# Nanobody substitutions against a YcfA family protein

The target is a YcfA family protein from the Terrabacteria group.

Target sequence: MSKREKLIKKMRENPKGIRFEEVDNLLVGIGFHRRQPRKGSSHYIYRMGPHKLVIKRENPVKPVYIKEAIEIIDLIEKGENLNE

Starting nanobody, numbered sequentially along the chain: DVQLVESGGGLVQAGGSLRVSCAASGRTDSVFTYGWFRQAPGKEREFVAAIAVLTDSTYYADSVKGRFTISRDSAKNTVYLQMNSLKPEDTAVYYCAALVNLYVKNRASPRSYNYWGQGTQVTVSS

This is the structural model for those sequences.
């Protein structure tokens, strides 16, 4: 199991204790486009196709953001085979 | 770069079963979807099945649903296609393919895939 797959498994099973750099590196590494926060904001925006995810930078990242990241990854991989 | 090598093709009677394998090597950590495609003589390459790496979500062409099963063994970097209830129309060269983008519009399109194996021949006799 790759380091990426291990982290996703950890995030899915126990979203507590995930560091921002871990989830940031994961999301960028799997192809999300990250926007820098606006002046005075700690919220990072990640986009992939029509999908958007917002994560507040802090350590550890609050579990709600980790759960949302996993939900979006699952949604992208459950994306339809359109048979075009 | 990713290298893909198919194996396990052969001759089988209609109604029979066969499992083909795809061994992946190189930068396999960059792959988000493995696909099986097939091409019969004089026809275009067509989608058979795909498996998404992060969730093991699977996709099948309607013509093979219920008969074929795609799976993978991440420890071996190997993708399998179990083909049951084979028909003469399943006769084709079967190709393994790897897709390095997580988000894609169509996992069934050969144009979405970045790396391809050389193929393995499957022949189903009546």
């Amino acid at each position: 199991m790759s380091k990426r797959e291990k982290l996703i498994k950890k995030m899915r099973e126990n979203p507590k204790g995930i560091r921002f750099e871990e989830v940031d590196n994961l999301l960028v590494g799997i192809g999300f486009h990250r926007r820098q926060p606006r002046k005075g904001s700690s919220h990072y925006i990640y986009r992939m196709g029509p999908h958007k995810l917002v994560i507040k930078r802090e350590n550890p990242v609050k579990p709600v953001y980790i759960k949302e990241a996993i939900e979006i990854i699952d949604l992208i991989e459950k994306g339809e085979n359109l048979n075009e | 770069d990713v290298q893909l090598v198919e194996s396990g093709g052969g001759l089988v009677q209609a109604g029979g079963s066969l499992r083909v394998s795809c061994a992946a090597s190189g930068r396999t950590d960059s792959v988000f979807t493995y696909g099986w495609f097939r091409q019969a003589p004089g026809k275009e390459r067509e989608f058979v099945a795909a498996i998404a790496v992060l969730t093991d979500s699977t996709y099948y062409a309607d013509s093979v649903k219920g008969r074929f099963t795609i799976s993978r063994d991440s420890a071996k970097n190997t993708v399998y296609l179990q083909m049951n209830s084979l028909k003469p129309e399943d006769t084709a060269v079967y190709y393994c393919a790897a897709l390095v983008n997580l988000y894609v519009k169509n996992r069934a399109s050969p144009r979405s895939y970045n790396y391809w194996g050389q193929g393995t021949q499957v022949t189903v006799s009546s």

All structures and binding effects here are computed, so however plausible they look, they are predictions and not measurements.

## CDR3 at the edge of the interface

The first trial is A108D, which is predicted to bind about as well as the starting sequence. A108, in the binder's CDR3, only grazes target N81, and the aspartate finds no lasting partner. The position seems too peripheral for the added charge to matter, so the alanine stays.

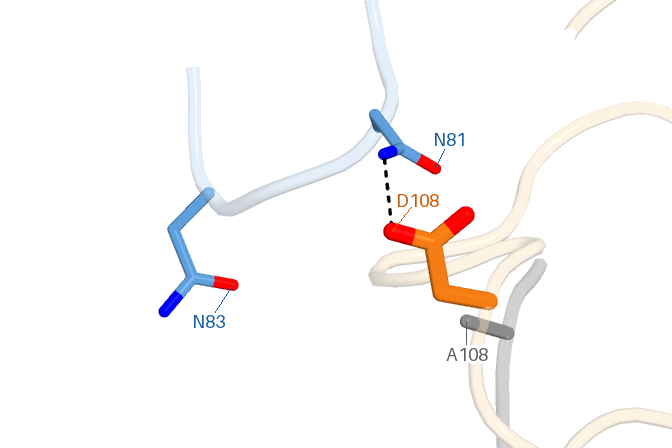
A108D beside target N81 and N83, with the old side chain in gray, the new one in orange and target residues in blue. Here and below, any dashes link polar atoms that lie close in one sampled model; the text follows the consensus of the predictions, so the two can differ.

## CDR2 along the target's E77 helix

The model suggests that S57Y enhances recognition of the target. The serine, in CDR2, hardly reaches target E77 and K78, whereas the tyrosine lies against K78. A lysine has a long hydrocarbon stem beneath its charge, which is a plausible resting place for an aromatic ring. Binder N106 also gains a hydrogen bond to target E84. S57Y goes into the parent sequence, the best design so far, on which each new trial is built.

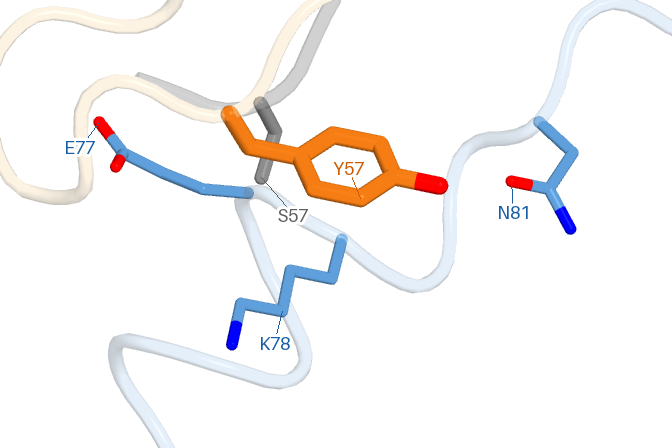
S57Y with target E77, K78 and N81.

T55S, in the same loop, is predicted to favor binding. The threonine hydrogen-bonds to target E77 through both backbone and side chain, and presses against D74 and E77. Serine keeps those bonds while shedding the methyl group and the D74 contact. Nearby, the binder's L54 backbone gains a bond to target R12, Y59 meets K78, and R107 bonds to the E77 backbone, although the N106 bond to E84 disappears. The smaller residue may let the loop settle more comfortably. T55S is carried forward.

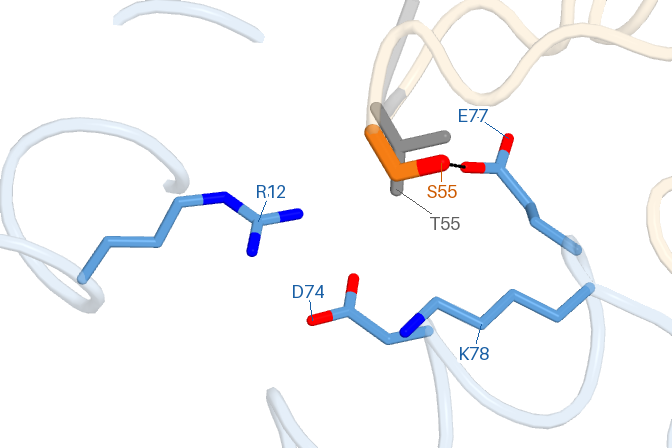
T55S with target R12, D74, E77 and K78.

A52Y yields a binder that is expected to grip the target much less firmly than the parent sequence does. A52, in CDR2, sits against target E77. Tyrosine touches K78 as well, but binder Y59 loses both its K78 contact and its hydrogen bond to the E77 backbone. Binder L54 also leaves target I8, while V53 picks up E5. The ring probably crowds its neighbors out of place.

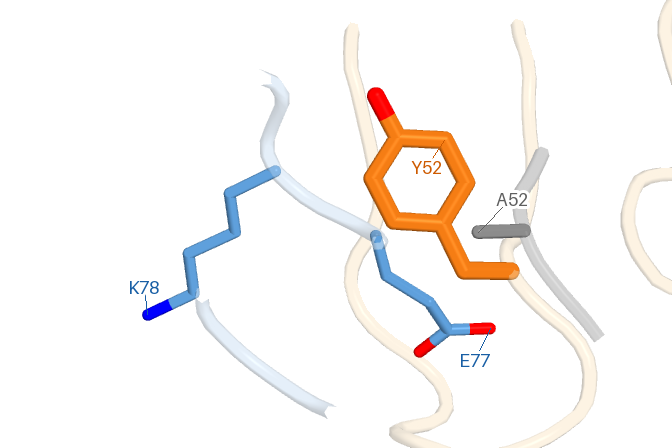
A52Y with target E77 and K78.

A52N is also expected to weaken the complex, though less severely. Asparagine stays against target E77 and adds a hydrogen bond to its backbone. Yet L54 again loses I8 and Y59 loses K78, with V53 meeting E5 as before. Both replacements suggest a space suited to a very small side chain, where even a new hydrogen bond does not pay for extra bulk. A52 is retained.

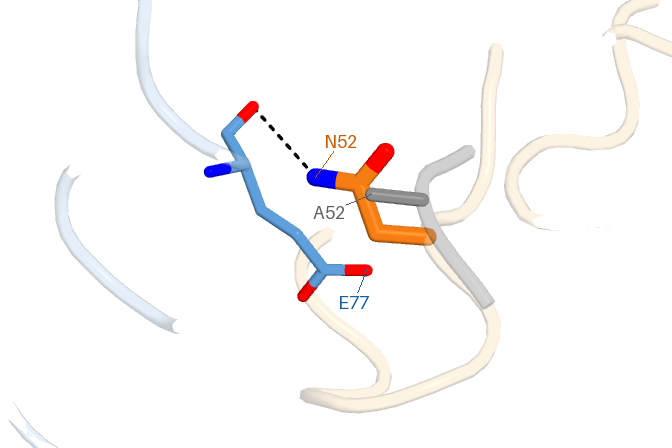
A52N with target E77.

For Y57D, the predicted effect on binding is strongly unfavorable. The ring's contact with target K78 goes, the aspartate makes no stable contact in its place, and binder R107 loses a hydrogen bond to the backbone of target I76. You might expect a salt bridge with the lysine, but none appears. Repulsion from target D74 and E77 may compound the loss of the ring.

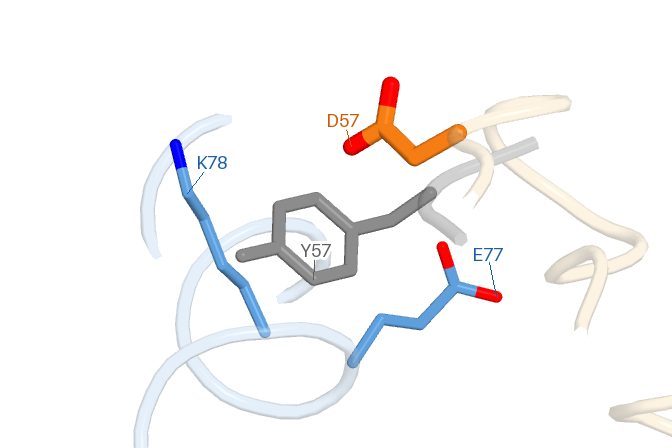
Y57D with target E77 and K78.

## The hydrophobic patch and its surroundings

Relative to the parent sequence, L102F is predicted to bind better. This CDR3 leucine rests on target I30, M48, I76 and E77. Phenylalanine keeps all of these and extends to I73, so the larger nonpolar side chain seems to fill this largely hydrophobic patch more completely. The gain comes despite binder Y103 withdrawing from target H51 and I76, and L54 from I8, while V53 gains contact with E5. The parent sequence now carries S57Y/T55S/L102F.

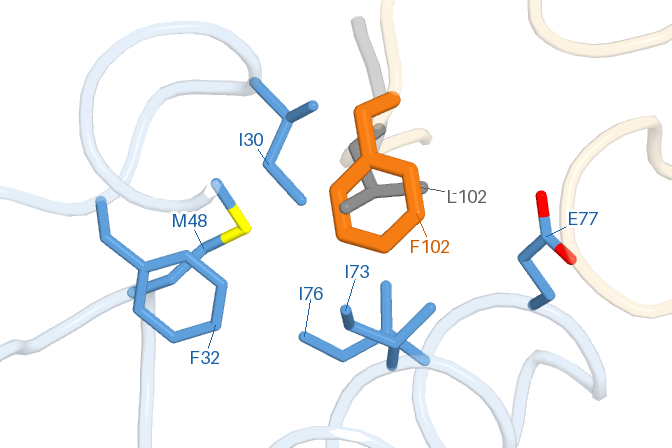
L102F with target I30, F32, M48, I73, I76 and E77.

Back in CDR2, the model suggests that Y57N hinders recognition. Asparagine only brushes target E77 and K78, much as the original serine did. Binder L54 also loses its packing against E77, though Y103 regains I76. The penalty is milder than with aspartate, which fits the idea that losing the ring costs something and adding a negative charge costs more. Y57 stays.

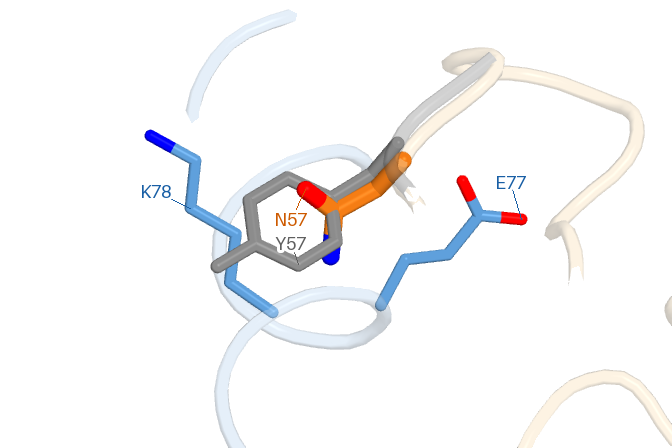
Y57N with target E77 and K78.

Y103N, in CDR3, has a roughly neutral influence on predicted binding. The tyrosine lies across target M48, G49 and L82, while asparagine keeps M48 and trades the others for I76. Despite being next to F102, this position apparently does not need a ring. With no clear gain, the parent sequence is unchanged.

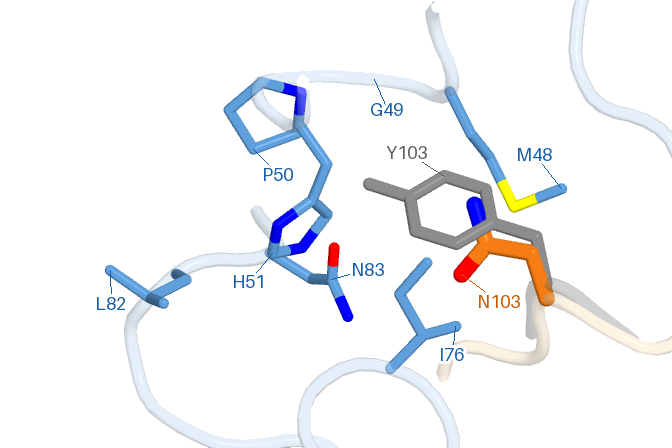
Y103N with target M48, G49, I76, L82 and nearby residues.

L54K yields a binder predicted to hold the target far less firmly. This CDR2 leucine nestles among target R4, I30, I73 and E77, and its backbone hydrogen-bonds to R12 and E77. With lysine, the model cannot place the binder reliably, so there are no new contacts to interpret. A likely problem is putting a positive charge against the isoleucines and close to the arginines. The substitution is dropped.

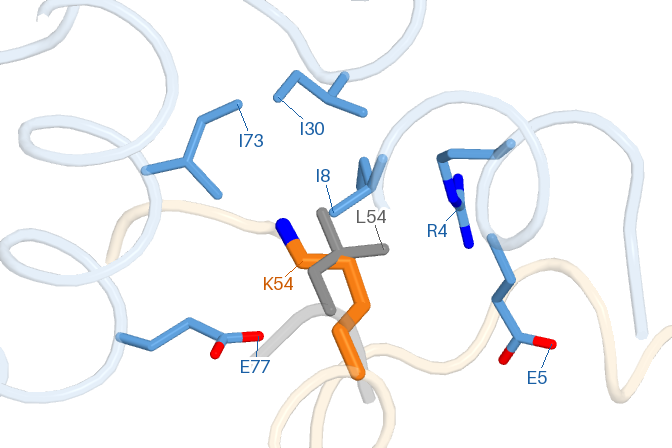
L54K with target R4, E5, I8, I30, I73 and E77.

Y59N is expected to leave the strength of the complex about the same. Y59, in CDR2, hydrogen-bonds to the backbone of target E77 and leans on K78. Asparagine gives up both interactions and touches L82 instead. Either that contact compensates, or the original ones contribute little.

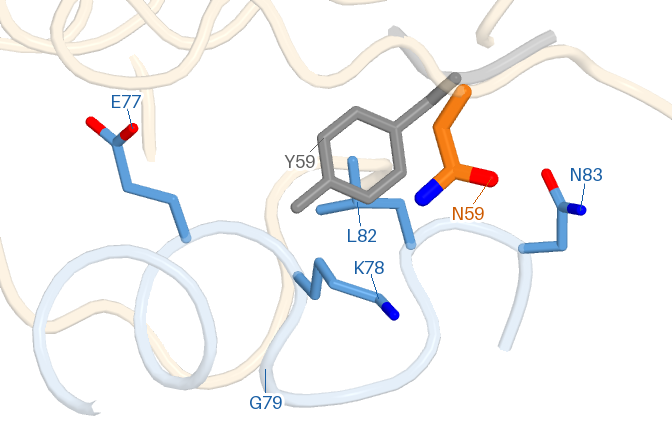
Y59N with target E77, K78, G79, L82 and N83.

The predicted effect of Y59H is neutral as well. Histidine reproduces both the bond to the target's E77 backbone and the contact with K78. A smaller ring with a hydrogen-bond donor seems able to stand in for tyrosine, but offers no advantage over it.

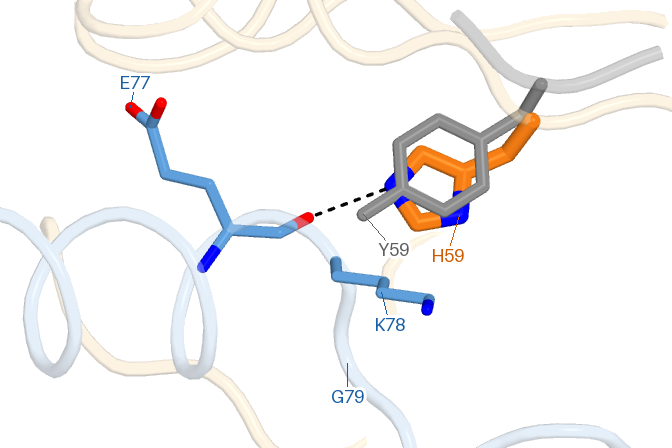
Y59H with target E77, K78 and G79.

Compared with the parent sequence, Y103M is modelled as binding about the same. Methionine keeps the tyrosine's contacts with target M48 and G49, loses L82, and reaches P50 and I76. Aromatic, polar and flexible nonpolar side chains all manage to touch M48 from here, which suggests an accommodating rim position. Y103 remains.

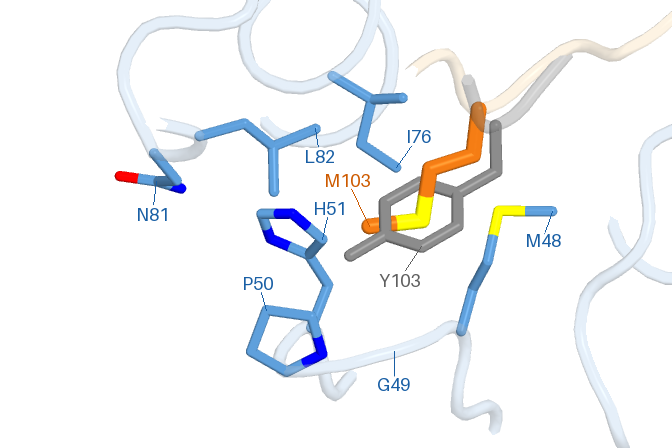
Y103M with target M48, G49, P50, I76, L82 and nearby residues.

The model suggests that Y59F makes little difference to recognition. Removing the hydroxyl removes the hydrogen bond to the target's E77 backbone, while the ring stays on K78 and binder Y103 picks up I76. Together with the asparagine result, this implies that the bond is dispensable. None of these alternatives replaces Y59.

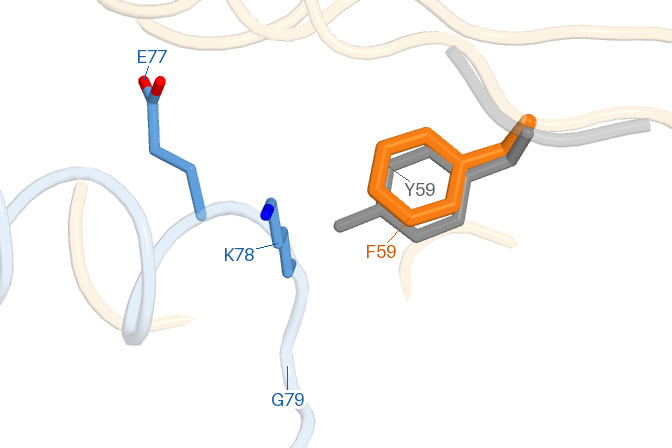
Y59F with target E77, K78 and G79.

## The side chains around target E77

R107Y, in CDR3, is predicted to disfavor binding. The arginine runs alongside target E77 and donates a hydrogen bond to the backbone of I76, whereas tyrosine makes only glancing contact with E77 and K78. Arginine's reach and flexibility probably matter, and its positive charge may suit both the neighboring glutamate and the exposed carbonyls at the end of this helix. R107 is kept.

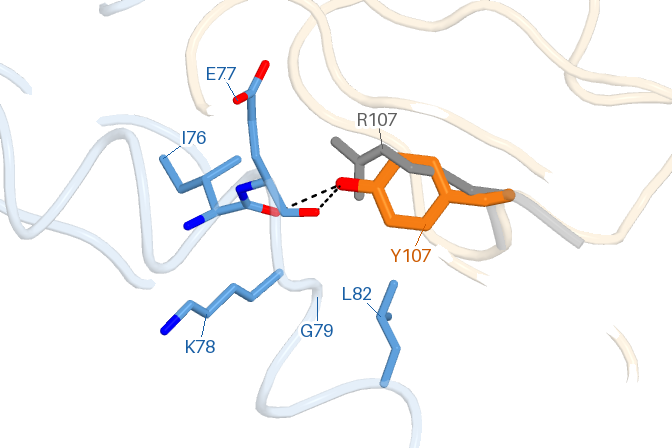
R107Y with target I76, E77, K78, G79 and L82.

S55Y yields a binder expected to grip much less firmly than the parent sequence. Tyrosine keeps the backbone bond to target E77 but loses the serine's side-chain bond. It spreads over I8, R12, I73, D74 and E77 and bonds to the I70 backbone, while binder Y57 engages D74 and L54 reaches I8. However, L54 loses I73 and its backbone bond to R12, and V53 loses E5. The broader contact apparently comes at the price of dislodging L54 and giving up a well-placed hydroxyl.

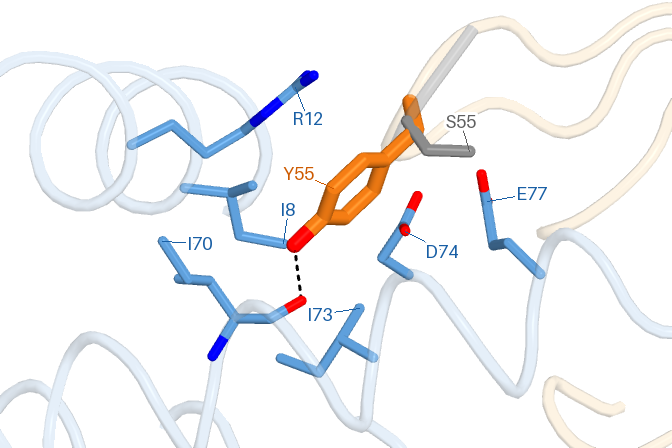
S55Y with target I8, R12, I70, I73, D74 and E77.

Going smaller, S55G is expected to weaken the complex. Glycine retains only the backbone bond to target E77, without the serine's side-chain bond or packing. Binder V53 trades its E5 contact for a backbone bond to E77, and Y57 engages D74, but this does not make up the difference. Glycine may also loosen the loop. Taken together, the variants at position 55 point to a hydroxyl on as small a side chain as possible, so S55 stays.

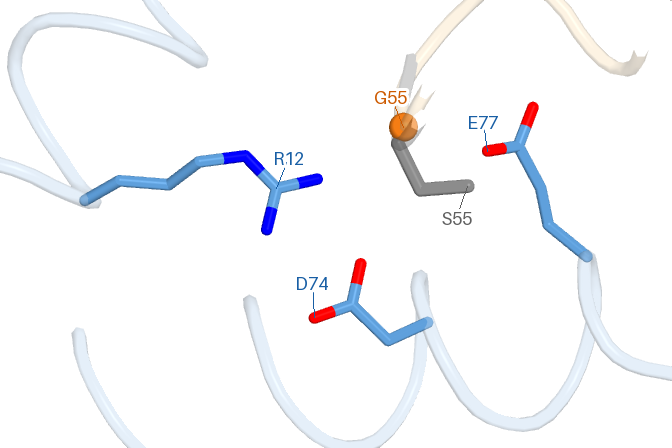
S55G with target R12, D74 and E77.

For F102H, the computed effect on binding is strongly unfavorable. Histidine stays against target I73, I76 and E77 and adds a hydrogen bond to E77, but it loses the phenylalanine's contacts with I30 and M48. Both leucine and phenylalanine reach those residues, so nonpolar coverage of the patch seems to count for more than having a ring or another polar bond. The phenylalanine is retained.

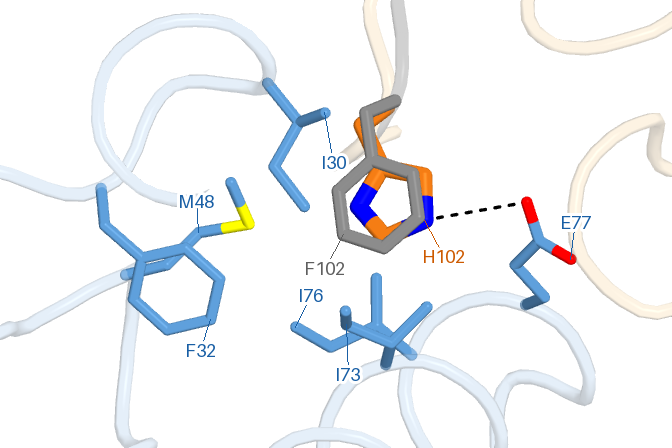
F102H with target I30, F32, M48, I73, I76 and E77.

Relative to the parent sequence, L54H is predicted to bind far worse. Histidine preserves the backbone bonds to target R12 and E77, adds hydrogen bonds to R4 and E77, and lies against R4, E5, I8 and E77. What it gives up is the leucine's contact with I30 and I73. As with lysine, a polar side chain seems a poor replacement on this nonpolar surface, and L54 is kept.

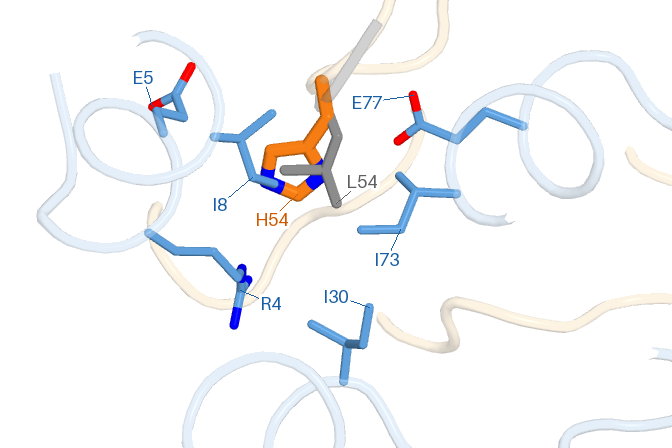
L54H with target R4, E5, I8, I30, I73 and E77.

## What the target wants from a binder

The best design overall carries T55S/S57Y/L102F. It is predicted to bind far better than the starting nanobody, and its interface is modelled with confidence.

Final sequence: DVQLVESGGGLVQAGGSLRVSCAASGRTDSVFTYGWFRQAPGKEREFVAAIAVLSDYTYYADSVKGRFTISRDSAKNTVYLQMNSLKPEDTAVYYCAALVNFYVKNRASPRSYNYWGQGTQVTVSS

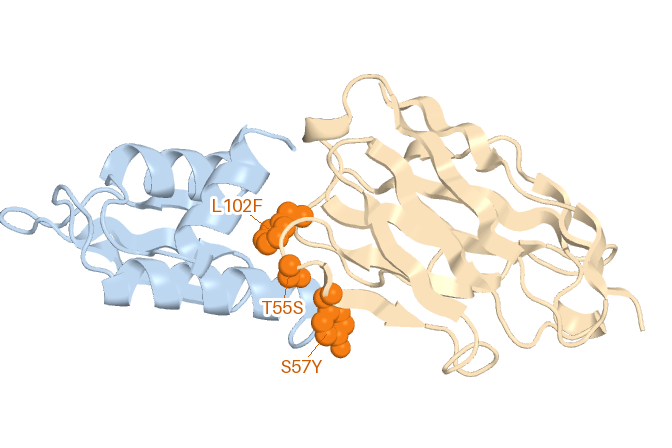
The whole final complex, with the target in pale blue, the binder in pale orange and the side chains that differ from the start as orange spheres.

The predictions favor nonpolar coverage of the target patch formed by I30, M48, I73 and I76, using leucine at binder position 54 and phenylalanine at 102. Around target E77, they favor a close fit: a small alanine at 52, a serine at 55 that bonds through both backbone and side chain, and an arginine at 107 that reaches the I76 backbone. At 57, they favor a tyrosine ring against target K78.

Binder positions 59, 103 and 108 tolerate the substitutions tried, without a clear gain. Binder D29 and F32 contact target R4, and framework R72 forms a salt bridge with target E5, but these positions are never varied, so their importance is unknown.

The things to avoid, on these predictions, are polar or charged side chains at 54 and 102, extra bulk at 52 and 55, loss of the hydroxyl at 55, short polar or acidic residues at 57, and tyrosine in place of R107. New hydrogen bonds do not appear to compensate for uncovering the hydrophobic patch or crowding CDR2.